Side-chain swaps in an antibody against the ribonuclease P protein component

The target was the ribonuclease P protein component from Bacteroidia.

Target sequence: MNRTFPKSEHLYGIKTIERLYNQGSVFVSYPFRVVYFMVEDKTESVPVRAMVSVSKRKFKNAVDRNRIKRLMRETYRLNKSRLIEFIRENDLNVHLAFQYISDEIISFAEMNSKMEKALDKLIKIISVKVKNIDEIG

Starting Fv, with heavy (HC) and light (LC) chains each numbered sequentially: VH: EVQLQQSGAELVRPGASVKLSCKASGYVFTDNQMHWVKQTPVHGLEWIGAIFPDDGHTVYNQKFKGKATLTADISSTTAYMELRSLTSEDSAVYFCISQDSSGTSDYWGQGTTLTVSS VL: DIVMTQSPSSLAVSAGEKVTLSCKSSQSFDGIFELFRILAWYQQKPGLSPTLLIYWLSRRASGVPDRFTGSGSGTDFTLTITSVQAEDLAVYYCKQYDAKYTFGGGTKLEIK

The two are predicted to dock like this:
Amino acid sequence: MNRTFPKSEHLYGIKTIERLYNQGSVFVSYPFRVVYFMVEDKTESVPVRAMVSVSKRKFKNAVDRNRIKRLMRETYRLNKSRLIEFIRENDLNVHLAFQYISDEIISFAEMNSKMEKALDKLIKIISVKVKNIDEIG
Amino acid sequence: EVQLQQSGAELVRPGASVKLSCKASGYVFTDNQMHWVKQTPVHGLEWIGAIFPDDGHTVYNQKFKGKATLTADISSTTAYMELRSLTSEDSAVYFCISQDSSGTSDYWGQGTTLTVSS
Amino acid sequence: DIVMTQSPSSLAVSAGEKVTLSCKSSQSFDGIFELFRILAWYQQKPGLSPTLLIYWLSRRASGVPDRFTGSGSGTDFTLTITSVQAEDLAVYYCKQYDAKYTFGGGTKLEIK
């Protein structure tokens, strides 16, 4: 099982990120605000591209922000397989961001559990959207 | 469809505690966040905190830490707010609010009037 | 903590007029991380519970008429009503959300 988080799966580029935040959908699965956008361009090389972010307003110490980001990326890497499989099976492409909205730094074990829950919720939400598109279309 | 039924008006003495309830129906209780808000003529709307019923996690406005305790009972689809050490400043209308996880819709209860009087 | 300041505290206008209600935050929502809009507007008619008008800065909630428009950036946010109707008599609140909520003090709108 490949548990890497390679550069090809990273979301980057100012216009791409601006589109995600301006046109994307959002939900909260504490401690994350999850922003996602279902991309219509079928030339994407991977099913999911993802990023993480931590507010400078809430965490003024860069060491703390970097620690939170590392925990988020690590737990994403460990839990992404079910999401990626679901997105690929439905012939979709998704851009994804996790915003950390807690005032506290949580443990790896808690972060891992919360990341799994957030990804399962994302799958459920997209599954409903795909079903509605098929019924309309 | 979605309905939040709050407990009735309360008249209590200073120093007492009160537990307000909010019965939810018409949606999957664990899918939404339950928020509580205080309303007074002087301060308008003040957010107290929220509970995520699926795992019981709570977030509080710092002003209300130690004053309010939020709990939820999944089996009865009811959220609770306990207010302790009541003073006349706690006299207000209190709302519960069910917010979907996307923040695109919310549903407000009818409000519970609390009067703290000696 | 973020403070949300609304102005004016009250106003009265004639039906059909355009109004703009102001909401200002004590801190900027800065950078690309904070580009996501976390501002909402609520309407509270006399004797009723508040209802959601605008979420995510500019999106109208279900059933909200086109005459209601939310906008803003940085620290300055507005609710615009392009043709005020008698039924718009209410107090309007802005709210920011970033895991914790903060409401503005409200603006009372009256129709002459």

All structures and outcomes described here were predicted by computation, and none was checked by experiment.

The first variant combined HC D54V with LC I38E and R59K, and came out level in the prediction with its parent, the starting design. LC Glu38 formed a salt bridge to the target's Arg33, which isoleucine had only grazed, but LC Asp98 lost its own bridge to that arginine. HC Val54 gave up a bridge to target Lys117, and neither residue at LC 59 held a contact. Gains and losses may have cancelled, and the parent was kept.

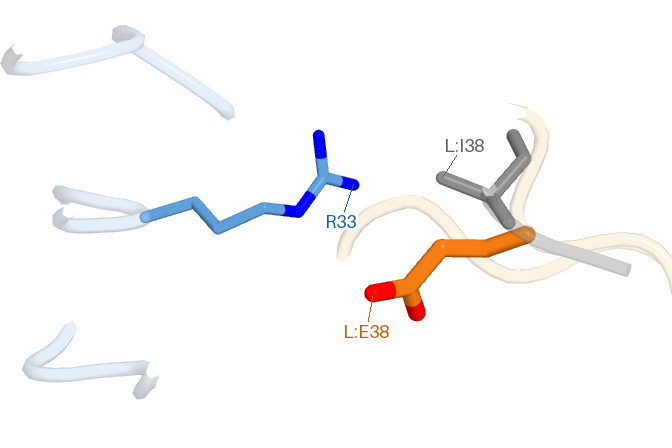
LC I38E is shown beside target Arg33, with the old side chain gray, the new one orange and the target blue. Here and below, any dashes link polar atoms that lie close in one sampled model; some don't hold up in repeat predictions, and the text doesn't count them.

LC E34Y, R37M and A99Y together also left the prediction about even. LC Tyr99 extended alanine's contact with target Ile101 to Tyr30 and Ser102, and LC Met37 settled against target Val26 and Arg33. However, LC Tyr34 lost glutamate's hydrogen bond to target Ser55, and HC Val59 left target Tyr30. The added packing brought no net benefit, so the swaps were dropped.

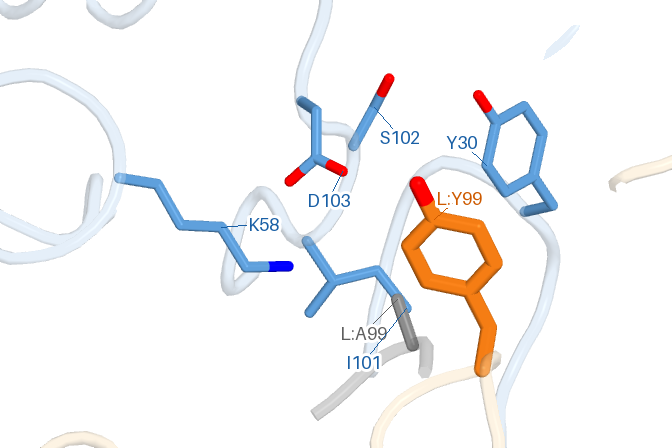
LC A99Y is shown with target Tyr30, Ile101 and Ser102.

A variant with HC D55W and LC D98W came out far behind. In the parent, HC Asp55 paired with target Lys114 and Lys117, and LC Asp98 with target Arg33, Arg57 and Lys58. With tryptophans in their place, no reliable binding arrangement was predicted. Either the lost charge or the added bulk could have been responsible.

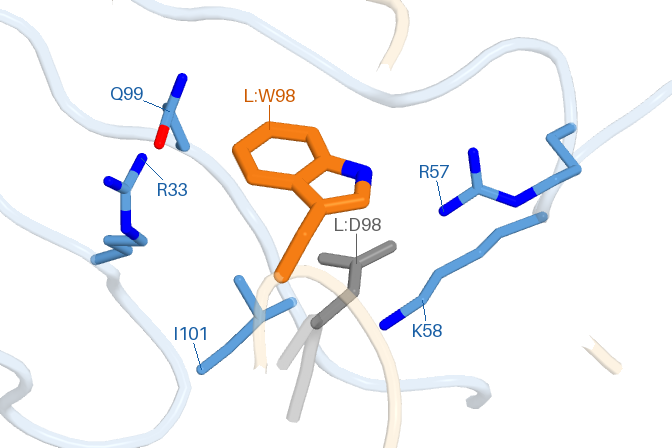
LC D98W is shown with target Arg33, Arg57 and Lys58.

HC D55N with LC Y97H and D98N likewise fell far behind, and the complex could not be modelled with confidence. Asparagine is close to aspartate in size but is neutral, so this result pointed to charge as the important property at one or both sites. The swap at LC Tyr97, which had only brushed target Arg33, could also have contributed.

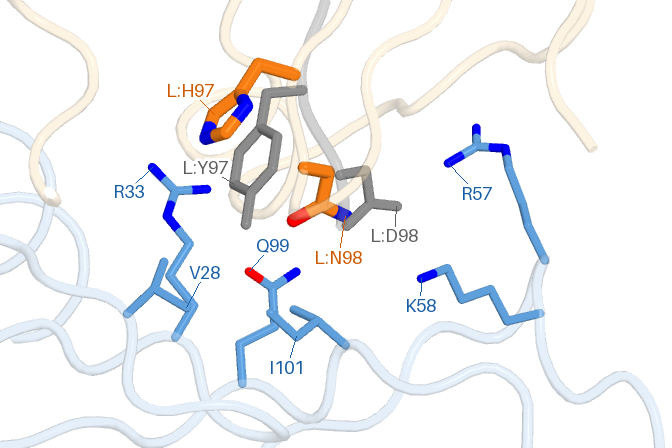
LC D98N and Y97H are shown with target Val28, Arg33, Arg57 and Lys58.

The combination of HC D54Y with LC E34Y and A99M came out behind. HC Tyr54 traded the salt bridge to target Lys117 for a hydrogen bond to Ser29, and LC Tyr34 leaned on target Ser55 without bonding to it. LC Met99 reached target Val28 and Tyr30 as well as Ile101. Meanwhile, HC Ser101 lost its backbone pairing with target Val28 and its hydrogen bond to Lys121, which may have outweighed the new packing.

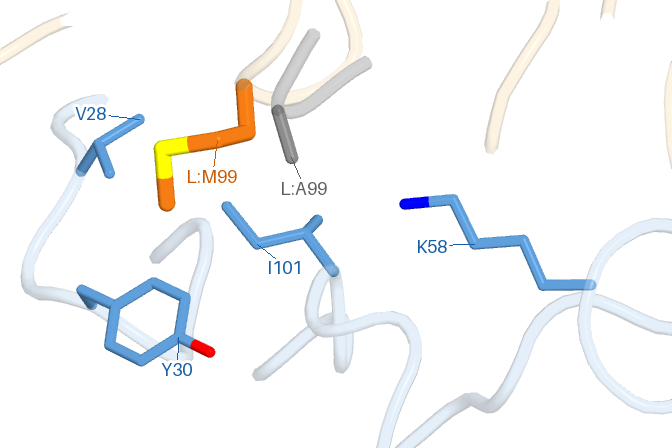
LC A99M is shown with target Val28, Tyr30 and Ile101.

Pairing HC D31N with D55G put the design behind the parent. The aspartates had formed salt bridges to the target, HC Asp31 with Lys124 and HC Asp55 with Lys114 and Lys117, whereas neither replacement held a contact. HC Ser101 also lost its bond to target Lys121. The setback was smaller than when LC Asp98 had been replaced too, suggesting a role for acids in both chains.

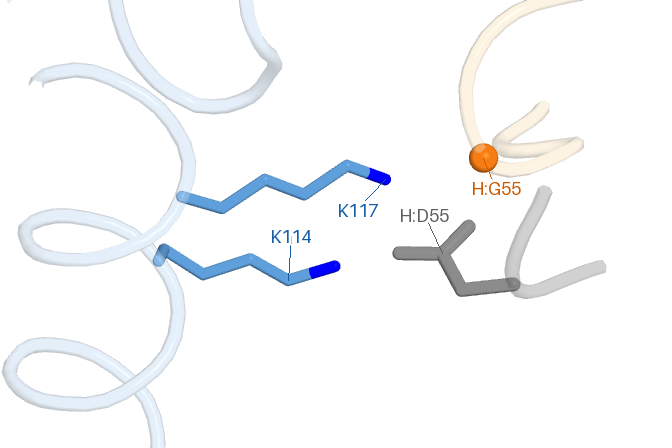
HC D55G is shown with target Lys114 and Lys117.

The variant carrying HC N32Y, HC G103L and LC E34D came out ahead in the prediction. HC Leu103 rested on target Val28, giving that strand residue a hydrophobic partner that glycine could not supply. HC position 32 had no lasting contact before or after, LC Asp34 lost the hydrogen bond to target Ser55, and HC Asp31 lost its bridge to target Lys124. The leucine offered the most plausible explanation, although it was not tested alone. This variant became the parent.

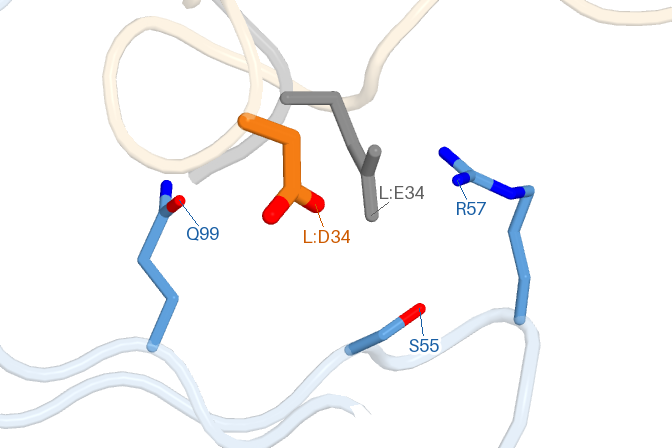
LC E34D is shown with target Ser55, Arg57 and Gln99.

Against this parent, HC D31N with LC F33L and Y97F came out behind. LC Leu33 retained contact with target Tyr21 and Met51 and a backbone bond to Gln99, but did not reach Ile17 as phenylalanine had. LC Phe97 stayed on target Val28 but lost a backbone hydrogen bond to Arg33. HC position 31 was peripheral with either residue, so the LC losses seemed the likelier cause.

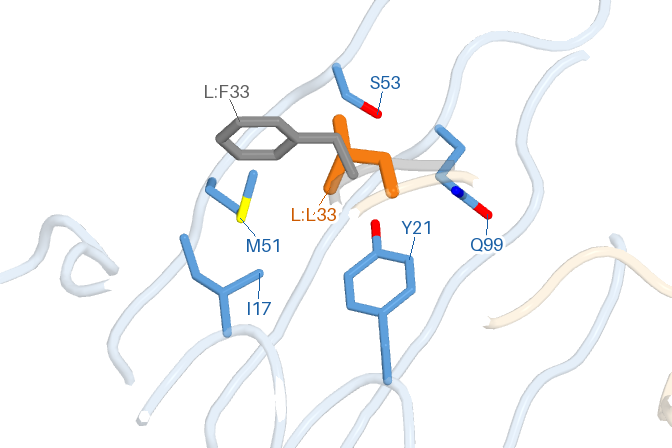
LC F33L is shown with target Ile17, Tyr21, Met51 and Gln99.

HC P53L and LC I32P moved the design ahead, and both were carried forward. The contacts did not readily explain the gain. HC position 53 stayed clear of the target, and LC Pro32 gave up isoleucine's packing against target Ile17 and Glu18. LC Asp30 did gain a hydrogen bond to target Ser55, perhaps because proline, which restricts the backbone, favored a different shape of the first LC loop.

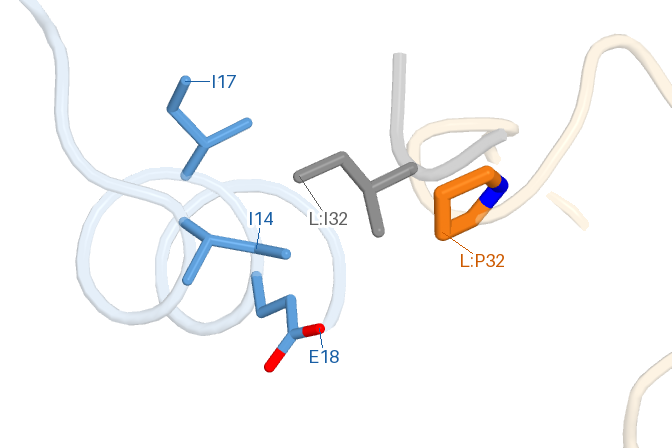
LC I32P is shown with target Ile14, Ile17 and Glu18.

With HC Q33W and LC F29Y, the prediction fell far behind the new parent. HC Gln33 had only skirted target Val28, whereas the tryptophan lay against target Tyr30, and HC Phe52 lost its contact with that ring. LC position 29 remained at the edge of target Arg57. Displacement of HC Phe52 may have been costly, and new bonds from LC Asp34 to target Arg33 and Gln99 did not compensate.

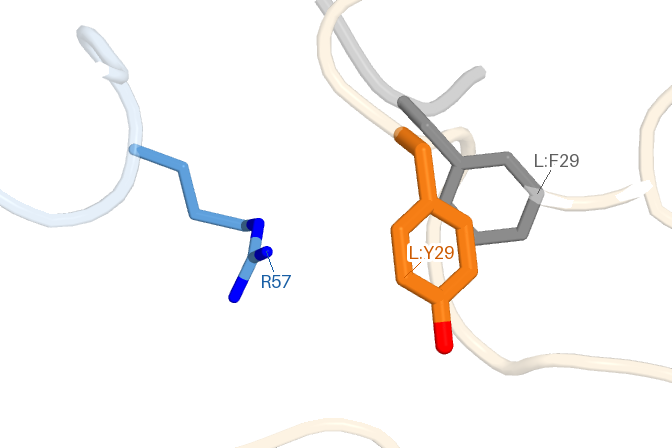
LC F29Y is shown with target Arg57.

HC F52K together with LC W56T also came out far behind, leaving no dependable model of the complex. The parent's HC Phe52 had covered target Tyr30, and its LC Trp56 had lain across target Ser25 and Val26. Both swaps removed broad aromatic surfaces, and the lysine added positive charge near a basic target. Their separate effects could not be resolved.

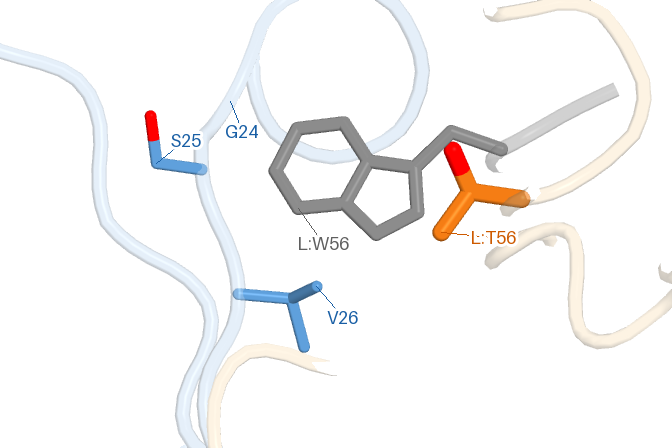
LC W56T is shown with target Gly24, Ser25 and Val26.

LC R37W and I38T made little difference to the prediction and were not retained. LC Arg37 had donated hydrogen bonds to the target backbone at Tyr21, Asn22 and Gly24, and the tryptophan exchanged these for packing against Tyr21. LC position 38 shifted from a glancing contact with target Val26 to one with Arg33, while LC Trp56 lost target Ser25. An aromatic ring could apparently stand in for the arginine's bonds.

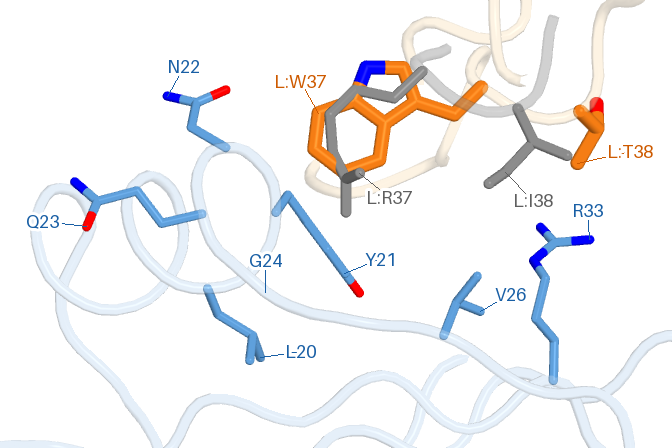
LC R37W and I38T are shown with target Tyr21, Asn22, Gly24, Val26 and Arg33.

A variant with LC F33L, R37F and I38S came out ahead and became the parent. In place of arginine's backbone bonds, LC Phe37 lay against target Tyr21, Ser25, Val26, Arg33 and Val35, a largely nonpolar patch spanning helix and strands. LC Leu33 kept target Ile17 and Tyr21 and added Leu20. LC Ser38 hydrogen-bonded to target Arg33, which also gained a salt bridge from LC Asp34. Because F33L had appeared earlier in a variant that fell behind, its value may have depended on its neighbors.

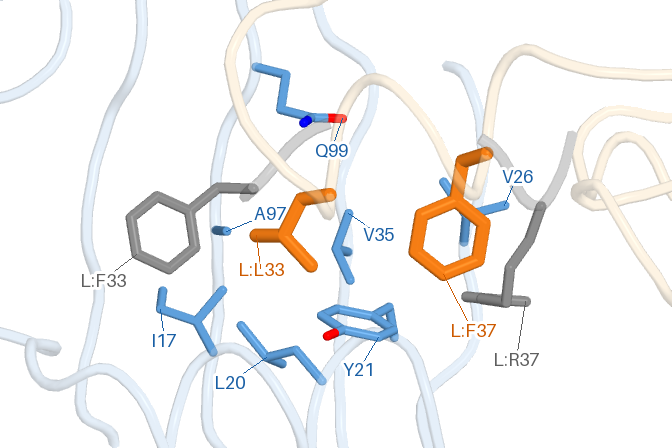
LC R37F and F33L are shown with target Ile17, Leu20, Tyr21, Val26 and Val35.

Combining HC D54E with LC F29L and S38G left the design far behind. The longer HC Glu54 switched its salt bridge from target Lys117 to Lys121. LC Leu29 lost phenylalanine's contact with target Arg57, and LC Gly38 lost the bond to target Arg33. LC Asp30, Leu33 and Phe37 also shed contacts, which suggested a general loosening of their loop.

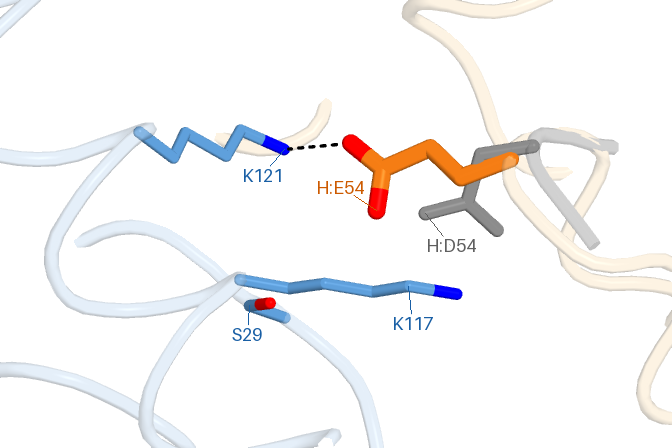
HC D54E is shown with target Ser29, Lys117 and Lys121.

LC F36P and S38T came out far behind as well. LC Pro36 still touched target Tyr21, as phenylalanine had, but LC Thr38 lacked serine's hydrogen bond to target Arg33. LC Leu33 lost target Ile17, LC Phe37 lost target Tyr21, and LC Asp30 lost its bridge to target Arg57. Proline may have distorted the loop here, although threonine, tolerated in an earlier parent, could have shared the blame.

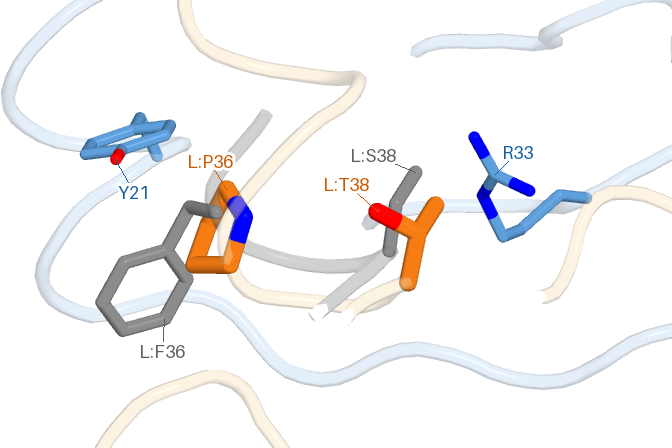
LC F36P and S38T are shown with target Tyr21 and Arg33.

HC S101N with LC F36K and A99G finished about level, and the parent stayed in place. HC Asn101 preserved the backbone pairing with target Val28 and packed against it, but lost the bond to target Lys121, which HC Asp54 then engaged. LC Lys36 maintained contact with target Tyr21 and bonded to its backbone, while LC Gly99 gave up most of alanine's contact with target Tyr30 and Ile101. None of the original side chains appeared indispensable.

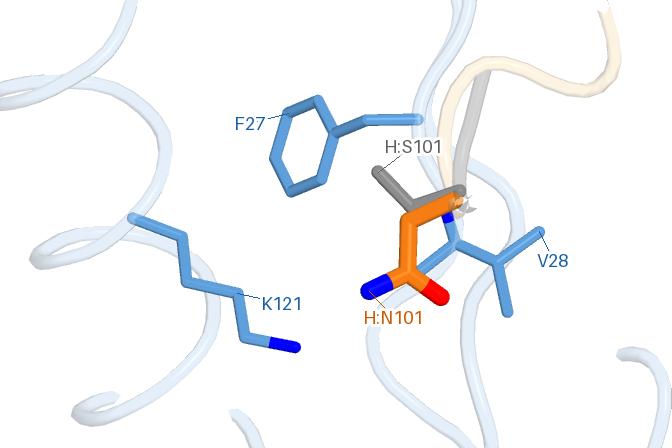
HC S101N is shown with target Phe27, Val28 and Lys121.

The prediction placed HC L103E with LC S38M and D98L far behind, and the antibody shifted on the target. HC Glu103 stayed on target Val28 and gained a salt bridge to Arg33, while LC Met38 replaced a hydrogen bond to that arginine with packing. LC Leu98 lost the bridges to target Arg57 and Lys58, and LC Asp30 lost its bonds to target Ser55 and Lys56. The new ion pair apparently could not offset a weaker modelled hold on this basic loop.

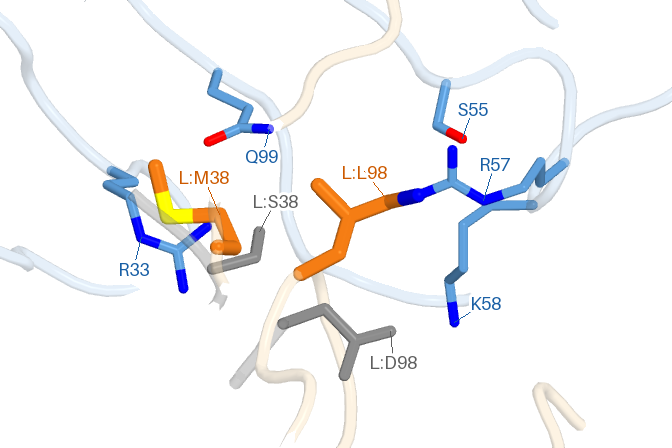
LC D98L and S38M are shown with target Arg33, Ser55, Arg57 and Lys58.

The best design overall carried HC N32Y, P53L and G103L with LC I32P, F33L, E34D, R37F and I38S. It came out far ahead of the starting design, with a confidently predicted interface.

Final sequence: VH: EVQLQQSGAELVRPGASVKLSCKASGYVFTDYQMHWVKQTPVHGLEWIGAIFLDDGHTVYNQKFKGKATLTADISSTTAYMELRSLTSEDSAVYFCISQDSSLTSDYWGQGTTLTVSS VL: DIVMTQSPSSLAVSAGEKVTLSCKSSQSFDGPLDLFFSLAWYQQKPGLSPTLLIYWLSRRASGVPDRFTGSGSGTDFTLTITSVQAEDLAVYYCKQYDAKYTFGGGTKLEIK

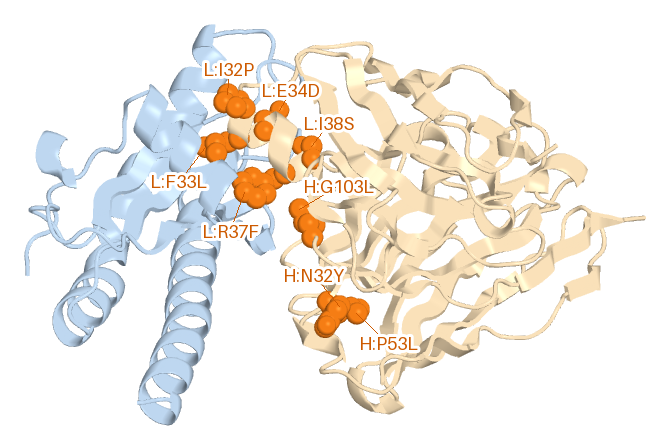
The final complex is shown with the target pale blue, the binder pale orange and the side chains that differ from the start as orange spheres.

Taken together, the predictions favored acidic side chains opposite the target's basic patches. LC Asp30, Asp34 and Asp98 served target Arg33, Arg57 and Lys58, while HC Asp54 and Asp55 faced target Lys114 and Lys117. Between these patches, the predictions favored hydrophobic cover: LC Leu33 and Phe37 on the target surface from Ile17 and Tyr21 to Val35, LC Trp56 on target Val26, HC Leu103 on target Val28 and HC Phe52 on target Tyr30. A small hydrogen-bonding serine suited LC 38, and HC 101 contributed backbone pairing with the target strand.

Every variant that replaced HC Asp55, LC Asp98 or, once it was present, LC Ser38 fell behind, although always alongside other swaps. The predictions therefore argued for preserving those residues, and against stripping the aromatic rings, crowding HC Phe52 or placing proline at LC 36. Extra bulk at LC 99 offered no evident benefit, nor did new salt bridges gained at the expense of existing ones.